# Mutating a minibinder against a bacterial transcriptional repressor

The target was a bacterial transcriptional repressor, possibly just one domain of it.

Target sequence: MQKINVEESMDSFYQKCADHNLKVTPQRVFIYQELLKATDHPSIDDVFNRVRNQLPNISFDTVYRTALSLADLGIIDIIESGGPKRFDANISLHHHFHCLKCQKIIDFDCEYYDQITVPKELQSRFKIFNQRVVLEGLCADCDKS

Starting binder: RSVRIYIYIRIEPKDDDDDAELVLRDAKASLERRLRARIARLRAARGDGDFPGPEVKVRIIRR

Predicted structure:
Amino acid sequence: MQKINVEESMDSFYQKCADHNLKVTPQRVFIYQELLKATDHPSIDDVFNRVRNQLPNISFDTVYRTALSLADLGIIDIIESGGPKRFDANISLHHHFHCLKCQKIIDFDCEYYDQITVPKELQSRFKIFNQRVVLEGLCADCDKS
Amino acid sequence: RSVRIYIYIRIEPKDDDDDAELVLRDAKASLERRLRARIARLRAARGDGDFPGPEVKVRIIRR
Repeated sequence: MQKINVEESMDSFYQKCADHNLKVTPQRVFIYQELLKATDHPSIDDVFNRVRNQLPNISFDTVYRTALSLADLGIIDIIESGGPKRFDANISLHHHFHCLKCQKIIDFDCEYYDQITVPKELQSRFKIFNQRVVLEGLCADCDKS
Repeated sequence: RSVRIYIYIRIEPKDDDDDAELVLRDAKASLERRLRARIARLRAARGDGDFPGPEVKVRIIRR
């Protein structure tokens, strides 16, 4: 599993905001930094609770709309695994295992899945933001019971 | 053991297109076929080829 380099990620964040004319505010910086720190693929409720430790007056809607804006720009990814939206600051190519019992999401790499190409018909007619393989099952801990 | 394997693709139409649903349906079938092929290769490498394969689906998420 790749570790996120915080300095490189912040540089990329500033560059992508500049490229897309997104004003860099203290609120947006704090929200992105909380997403970078997270290793547990937090939900929007998780992100909100963590951000308000430093920004106690921030509204839930502000955090939610900021996270969606960052996802629209490709700065973070949204994980849609059948439950509430969860967020992933790791935008490099990787895949997920989702435990249906404990709800843990585990990052993994697999060259065989990396080689699945997006059909040309989709590329010509649609803007493709990401493609990911998701395995759903029971993790080792949950499978033992 | 029941394992489900999905491909998630996040997309946005470039233009309004009367054929969009047909293109999406064909793309789902193609991606399902490609995913099944990769799963079969992984299972053969592990010696699991005689067991039932996992459920495979493609989920396309529009913005």

All structures and binding effects here were computed and would need experiments to confirm them.

## 1. Ser2→Lys + Val3→Arg

Ser2→Lys + Val3→Arg left the binder's predicted hold on the target as it was. In the binder's N-terminal loop, Ser2 had grazed the target's Glu136 and Gly137, while Lys2 found no steady partner. Arg3, like valine, only brushed Glu136, so neither new charge formed a salt bridge.

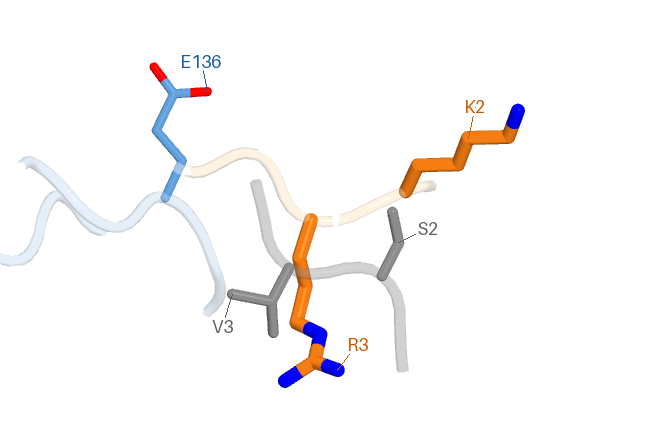
Ser2→Lys + Val3→Arg near Glu136, with old side chains gray, new ones orange and target residues blue. Throughout, dashed lines are the polar contacts of just the one model drawn; the description keeps to bonds found in a majority of the models.

## 2. Asp17→Met

Next to the starting design, Asp17→Met was predicted to bind equally well. This binder loop position gave up a salt bridge to the target's Arg125 but kept touching it and also reached Phe126. The added nonpolar contact may have offset the lost charge pair.

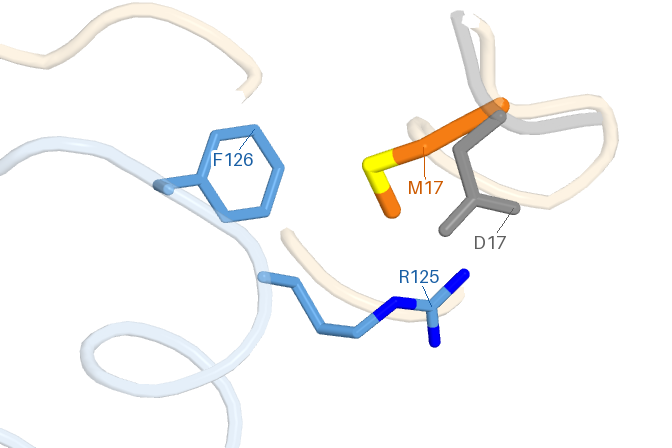
Asp17→Met with the target's Arg125 and Phe126.

## 3. Arg10→Met

Arg10→Met came out at parity in predicted affinity. On the binder's first strand, methionine lost arginine's contact and hydrogen bond with the target's Ile78. It still touched Phe129 and paired with the backbone of Phe129 and Asn130, which probably mattered more.

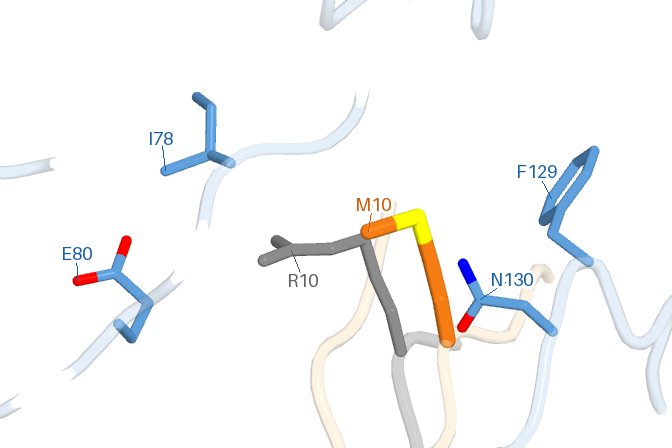
Arg10→Met with the target's Ile78, Glu80, Phe129 and Asn130.

## 4. Arg41→Tyr

According to the prediction, Arg41→Tyr made the binder no better or worse at holding the target. Both side chains rested against the target's Tyr112 from the binder's helix, and an aromatic ring apparently offered nothing beyond arginine's long stem.

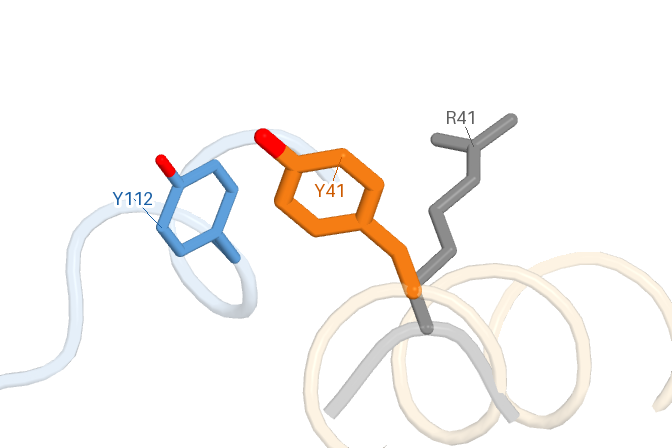
Arg41→Tyr beside the target's Tyr112.

## 5. Tyr6→Ile + Glu12→Arg

Tyr6→Ile + Glu12→Arg made the predicted hold far tighter, and this mutant became the best design so far. Both first-strand positions kept their contacts: residue 6 paired with the backbone of the target's Val134 and touched Glu136, while residue 12 paired with Lys127 and touched Phe129.

Elsewhere, binder Ile9 gained the target's Val118 and Ile128, and binder Val3 gained Leu135, although binder Arg63 lost its salt bridge to Asp72. Isoleucine favors strands and may have helped this one settle, but neither mutation was tested alone.

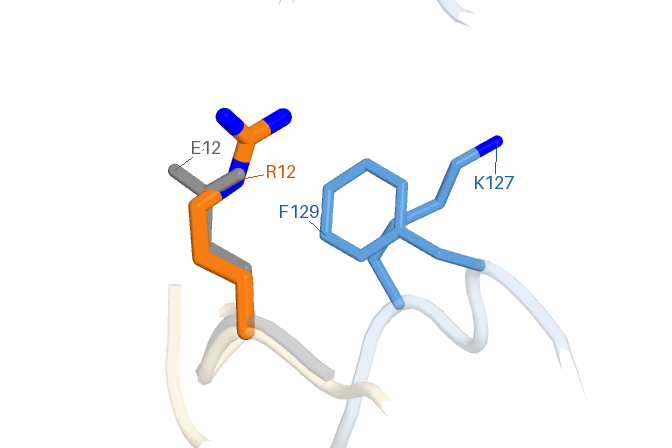
Glu12→Arg with the target's Lys127 and Phe129.

## 6. Tyr8→Phe + Ala27→Ser

Next to the best design so far, Tyr8→Phe + Ala27→Ser was predicted to bind worse and was dropped. Strand residue 8 still paired with the target's Arg132 and touched Val134, but traded Ser81 for Glu80. Helix residue 27 stayed against the target's Pro119 and Leu122. A serine hydroxyl may suit that greasy spot poorly, though losing the tyrosine hydroxyl could also have been responsible.

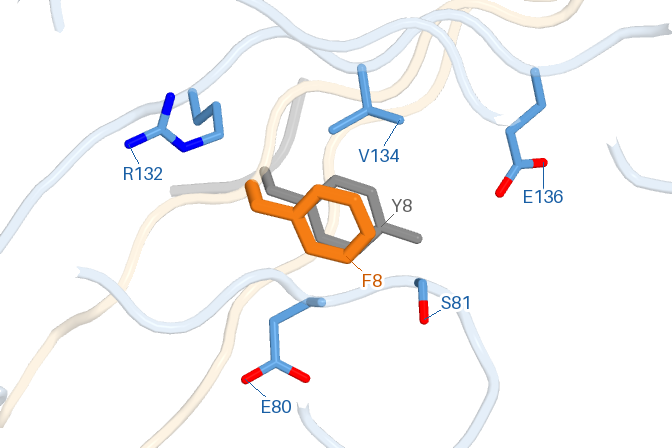
Tyr8→Phe with the target's Glu80, Ser81, Arg132, Val134 and Glu136.

## 7. Ile5→Pro

Ile5→Pro brought a gain in predicted affinity and was carried forward. Like isoleucine, proline lay against the target's Leu135. Elsewhere, binder Leu35 picked up the target's Val133, and binder Arg63 regained its salt bridge to Asp72.

Proline lacks a backbone NH and often disrupts strands, but here its neighbors, Arg4 and Ile6, made the hydrogen bonds to the target. Its ring may have stiffened the strand's start in a useful shape.

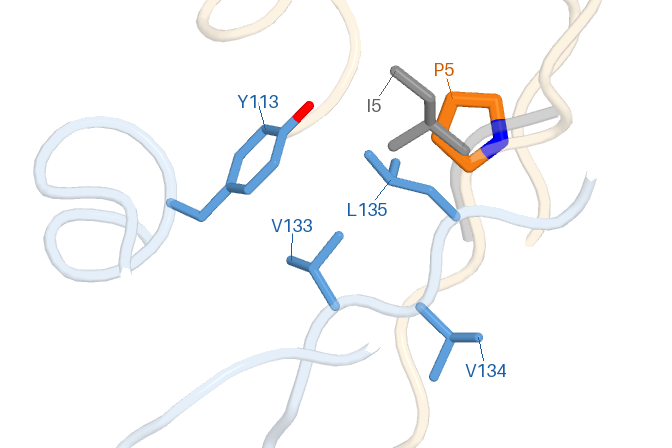
Ile5→Pro with the target's Tyr113, Val133, Val134 and Leu135.

## 8. Leu31→Met + Arg34→Gln

According to the prediction, Leu31→Met + Arg34→Gln neither helped nor hurt binding. In the binder's helix, Met31 took over leucine's contact with the target's Pro119. Gln34 kept arginine's contact with Ile116 and its hydrogen bond to the Thr117 backbone, but lost the bond to that residue's side chain.

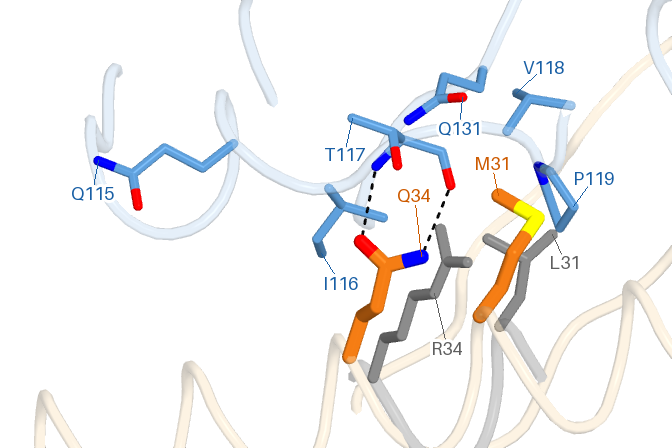
Leu31→Met + Arg34→Gln with the target's Gln115 through Pro119 and Gln131.

## 9. Pro13→Ala

Pro13→Ala left the predicted hold unchanged. At the end of the binder's first strand, alanine touched the target's Phe126 as proline had, suggesting that a small nonpolar side chain was enough.

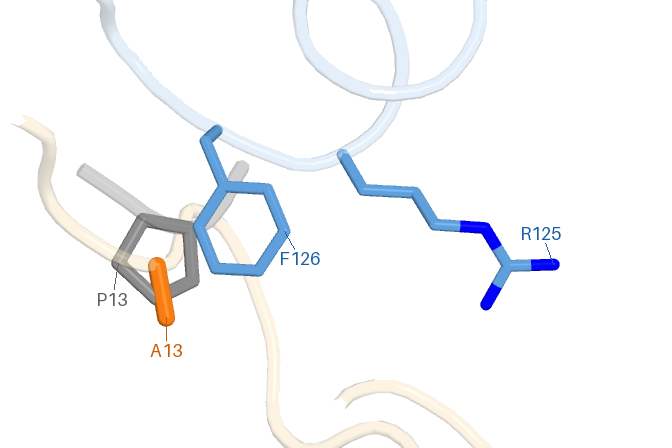
Pro13→Ala with the target's Arg125 and Phe126.

## 10. Val23→Leu + Leu24→Arg

Next to the best design so far, Val23→Leu + Leu24→Arg was predicted to bind far worse and was discarded. From the binder's helix, Val23 had touched the target's Glu121 and Arg125, and Leu24 had covered Phe126. Neither replacement kept a steady contact.

The binder shifted, its Arg4 and Pro5 lost the target's Glu136 and Leu135, and its Arg34 came near the like-charged Arg125. Putting a charge where leucine had met an aromatic ring was a plausible cause, but the two mutations were not separated.

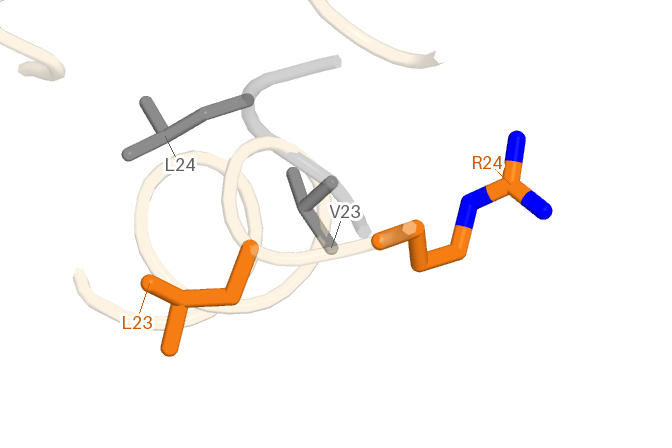
Val23→Leu + Leu24→Arg, with the old binder laid onto the new pose and no target residue close enough to draw.

## 11. Val23→Ile

Val23→Ile gave parity in predicted affinity. Isoleucine kept valine's contacts with the target's Glu121 and Arg125, so this helix position seemed to have room for a slightly larger β-branched side chain.

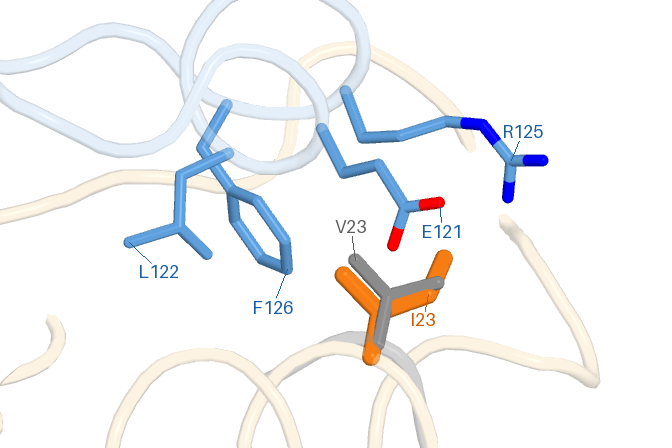
Val23→Ile with the target's Glu121, Leu122, Arg125 and Phe126.

## 12. Asp26→Arg + Arg34→Gln

According to the prediction, Asp26→Arg + Arg34→Gln made the binder better at holding the target, and both mutations were kept. In the helix, Asp26 had lacked a steady partner, whereas Arg26 formed a salt bridge with the target's Glu121. Gln34 again kept Ile116 and the Thr117 backbone bond while losing the side-chain bond.

Since Arg34→Gln had been part of a neutral pair in mutant 8, the new salt bridge was the likelier explanation, though Arg26 was never tested alone.

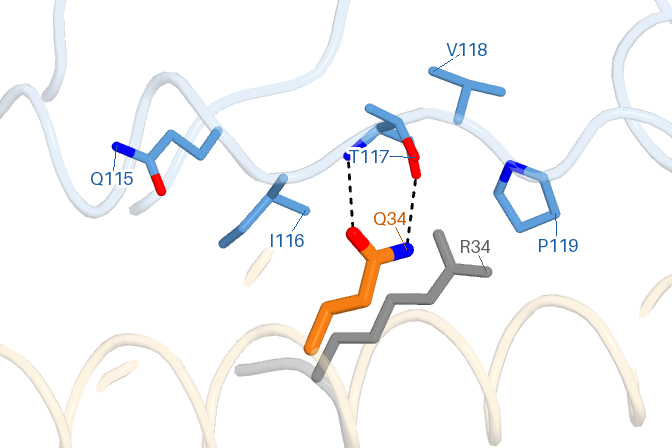
Arg34→Gln with the target's Gln115 through Pro119.

## 13. Arg1→Gln + Val23→Ile

Arg1→Gln + Val23→Ile left the predicted hold where the best design so far had it. The binder's first residue only skimmed the target's Asp143, whether charged or not. Ile23 matched valine's contacts with the target's Glu121, Leu122 and Arg125.

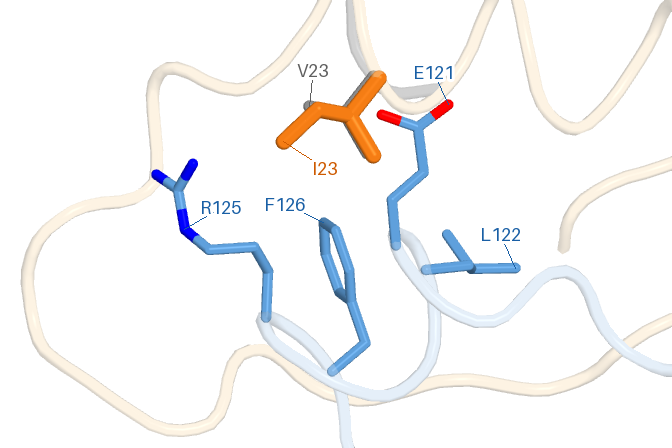
Val23→Ile with the target's Glu121, Leu122, Arg125 and Phe126.

## 14. Ile6→Met + Arg38→Met

Next to the best design so far, Ile6→Met + Arg38→Met was predicted to bind equally well. Met6 kept the strand's pairing and its contact with the target's Glu136, and leaned on Val134 too. In the helix, Met38 still met the target's Tyr112, Tyr113 and Ile116 but lost arginine's hydrogen bond to Gln115. Binder Arg41 bonded to Gln115 instead, perhaps compensating.

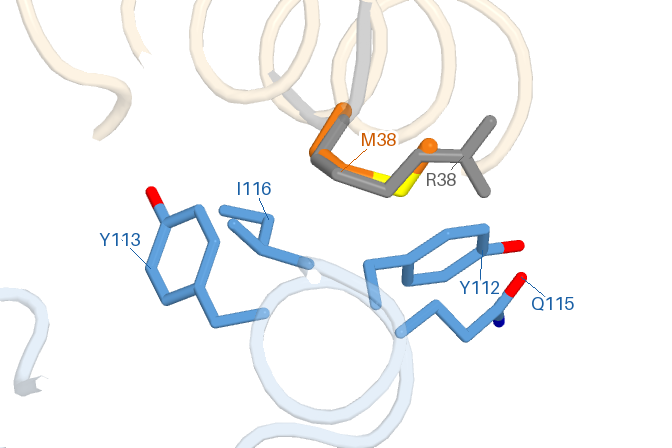
Arg38→Met with the target's Tyr112, Tyr113, Gln115 and Ile116.

## 15. Ala27→Leu + Arg63→Lys

Ala27→Leu + Arg63→Lys ended at parity in predicted affinity. The bulkier helix residue exchanged the target's Pro119 and Leu122 for Val118 and Phe126, while binder Ile9 lost Val118. At the binder's C-terminus, Lys63 kept touching the target's Phe129 and added a salt bridge to Asp72. That bridge had come and gone across mutants without tracking their outcomes.

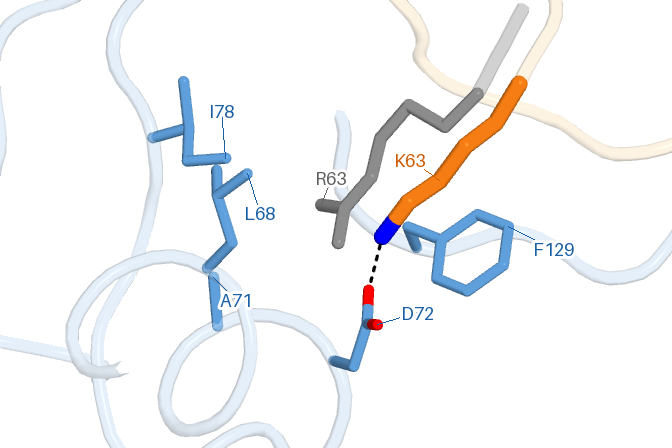
Arg63→Lys with the target's Leu68, Ala71, Asp72, Ile78 and Phe129.

## 16. Leu35→Ile

According to the prediction, Leu35→Ile made the binder worse at holding the target, so leucine stayed. It had reached from the helix to the target's Tyr113, Ile116 and Val133, whereas isoleucine missed Tyr113. Binder Tyr8 also lost a hydrogen bond to the target's Glu136. Branching closer to the backbone probably fitted this nonpolar patch less well.

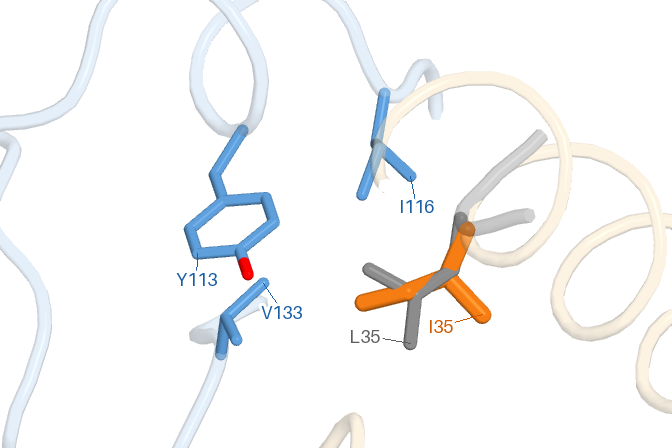
Leu35→Ile with the target's Tyr113, Ile116 and Val133.

## What the predictions favored

The best design overall was mutant 12, carrying Ile5→Pro + Tyr6→Ile + Glu12→Arg + Asp26→Arg + Arg34→Gln. It was predicted to bind far better than the starting design.

Final binder: RSVRPIIYIRIRPKDDDDDAELVLRRAKASLERQLRARIARLRAARGDGDFPGPEVKVRIIRR

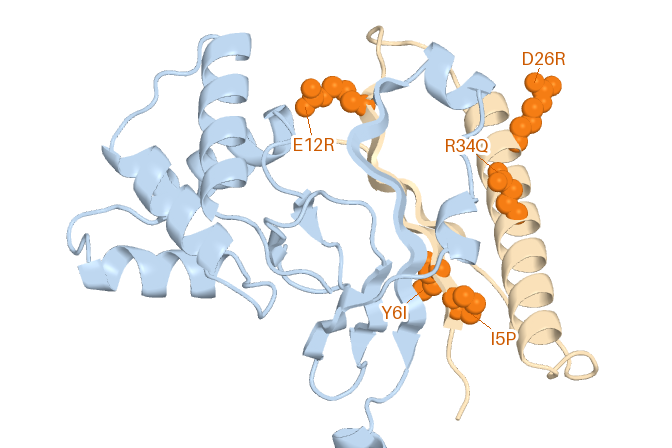
The final complex, with the target pale blue, the binder pale orange and side chains that differ from the start as orange spheres.

The predictions favored a binder strand whose residues 4, 6, 8, 10 and 12 paired with the target's backbone from Glu136 to Lys127. Pro5 suited the strand's start, and nonpolar Ile7, Ile9 and Ile11 covered the target's Ile116, Val118, Ile128 and Phe126. Ile6 and Arg12 helped as a pair, with Arg12 forming a salt bridge to the target's Asp72 in the final model.

On the binder's helix, they favored valine or isoleucine at 23, nonpolar residues at 24, 27 and 31, and leucine at 35. Long side chains at 38 and 41 lay against the target's Tyr112, and Arg26, introduced with Gln34, complemented the target's Glu121.

Changes at the binder's ends brought no predicted gain. The ones to avoid were isoleucine at 35, Phe8 with Ser27, and above all Leu23 with Arg24, which shifted the modelled pose.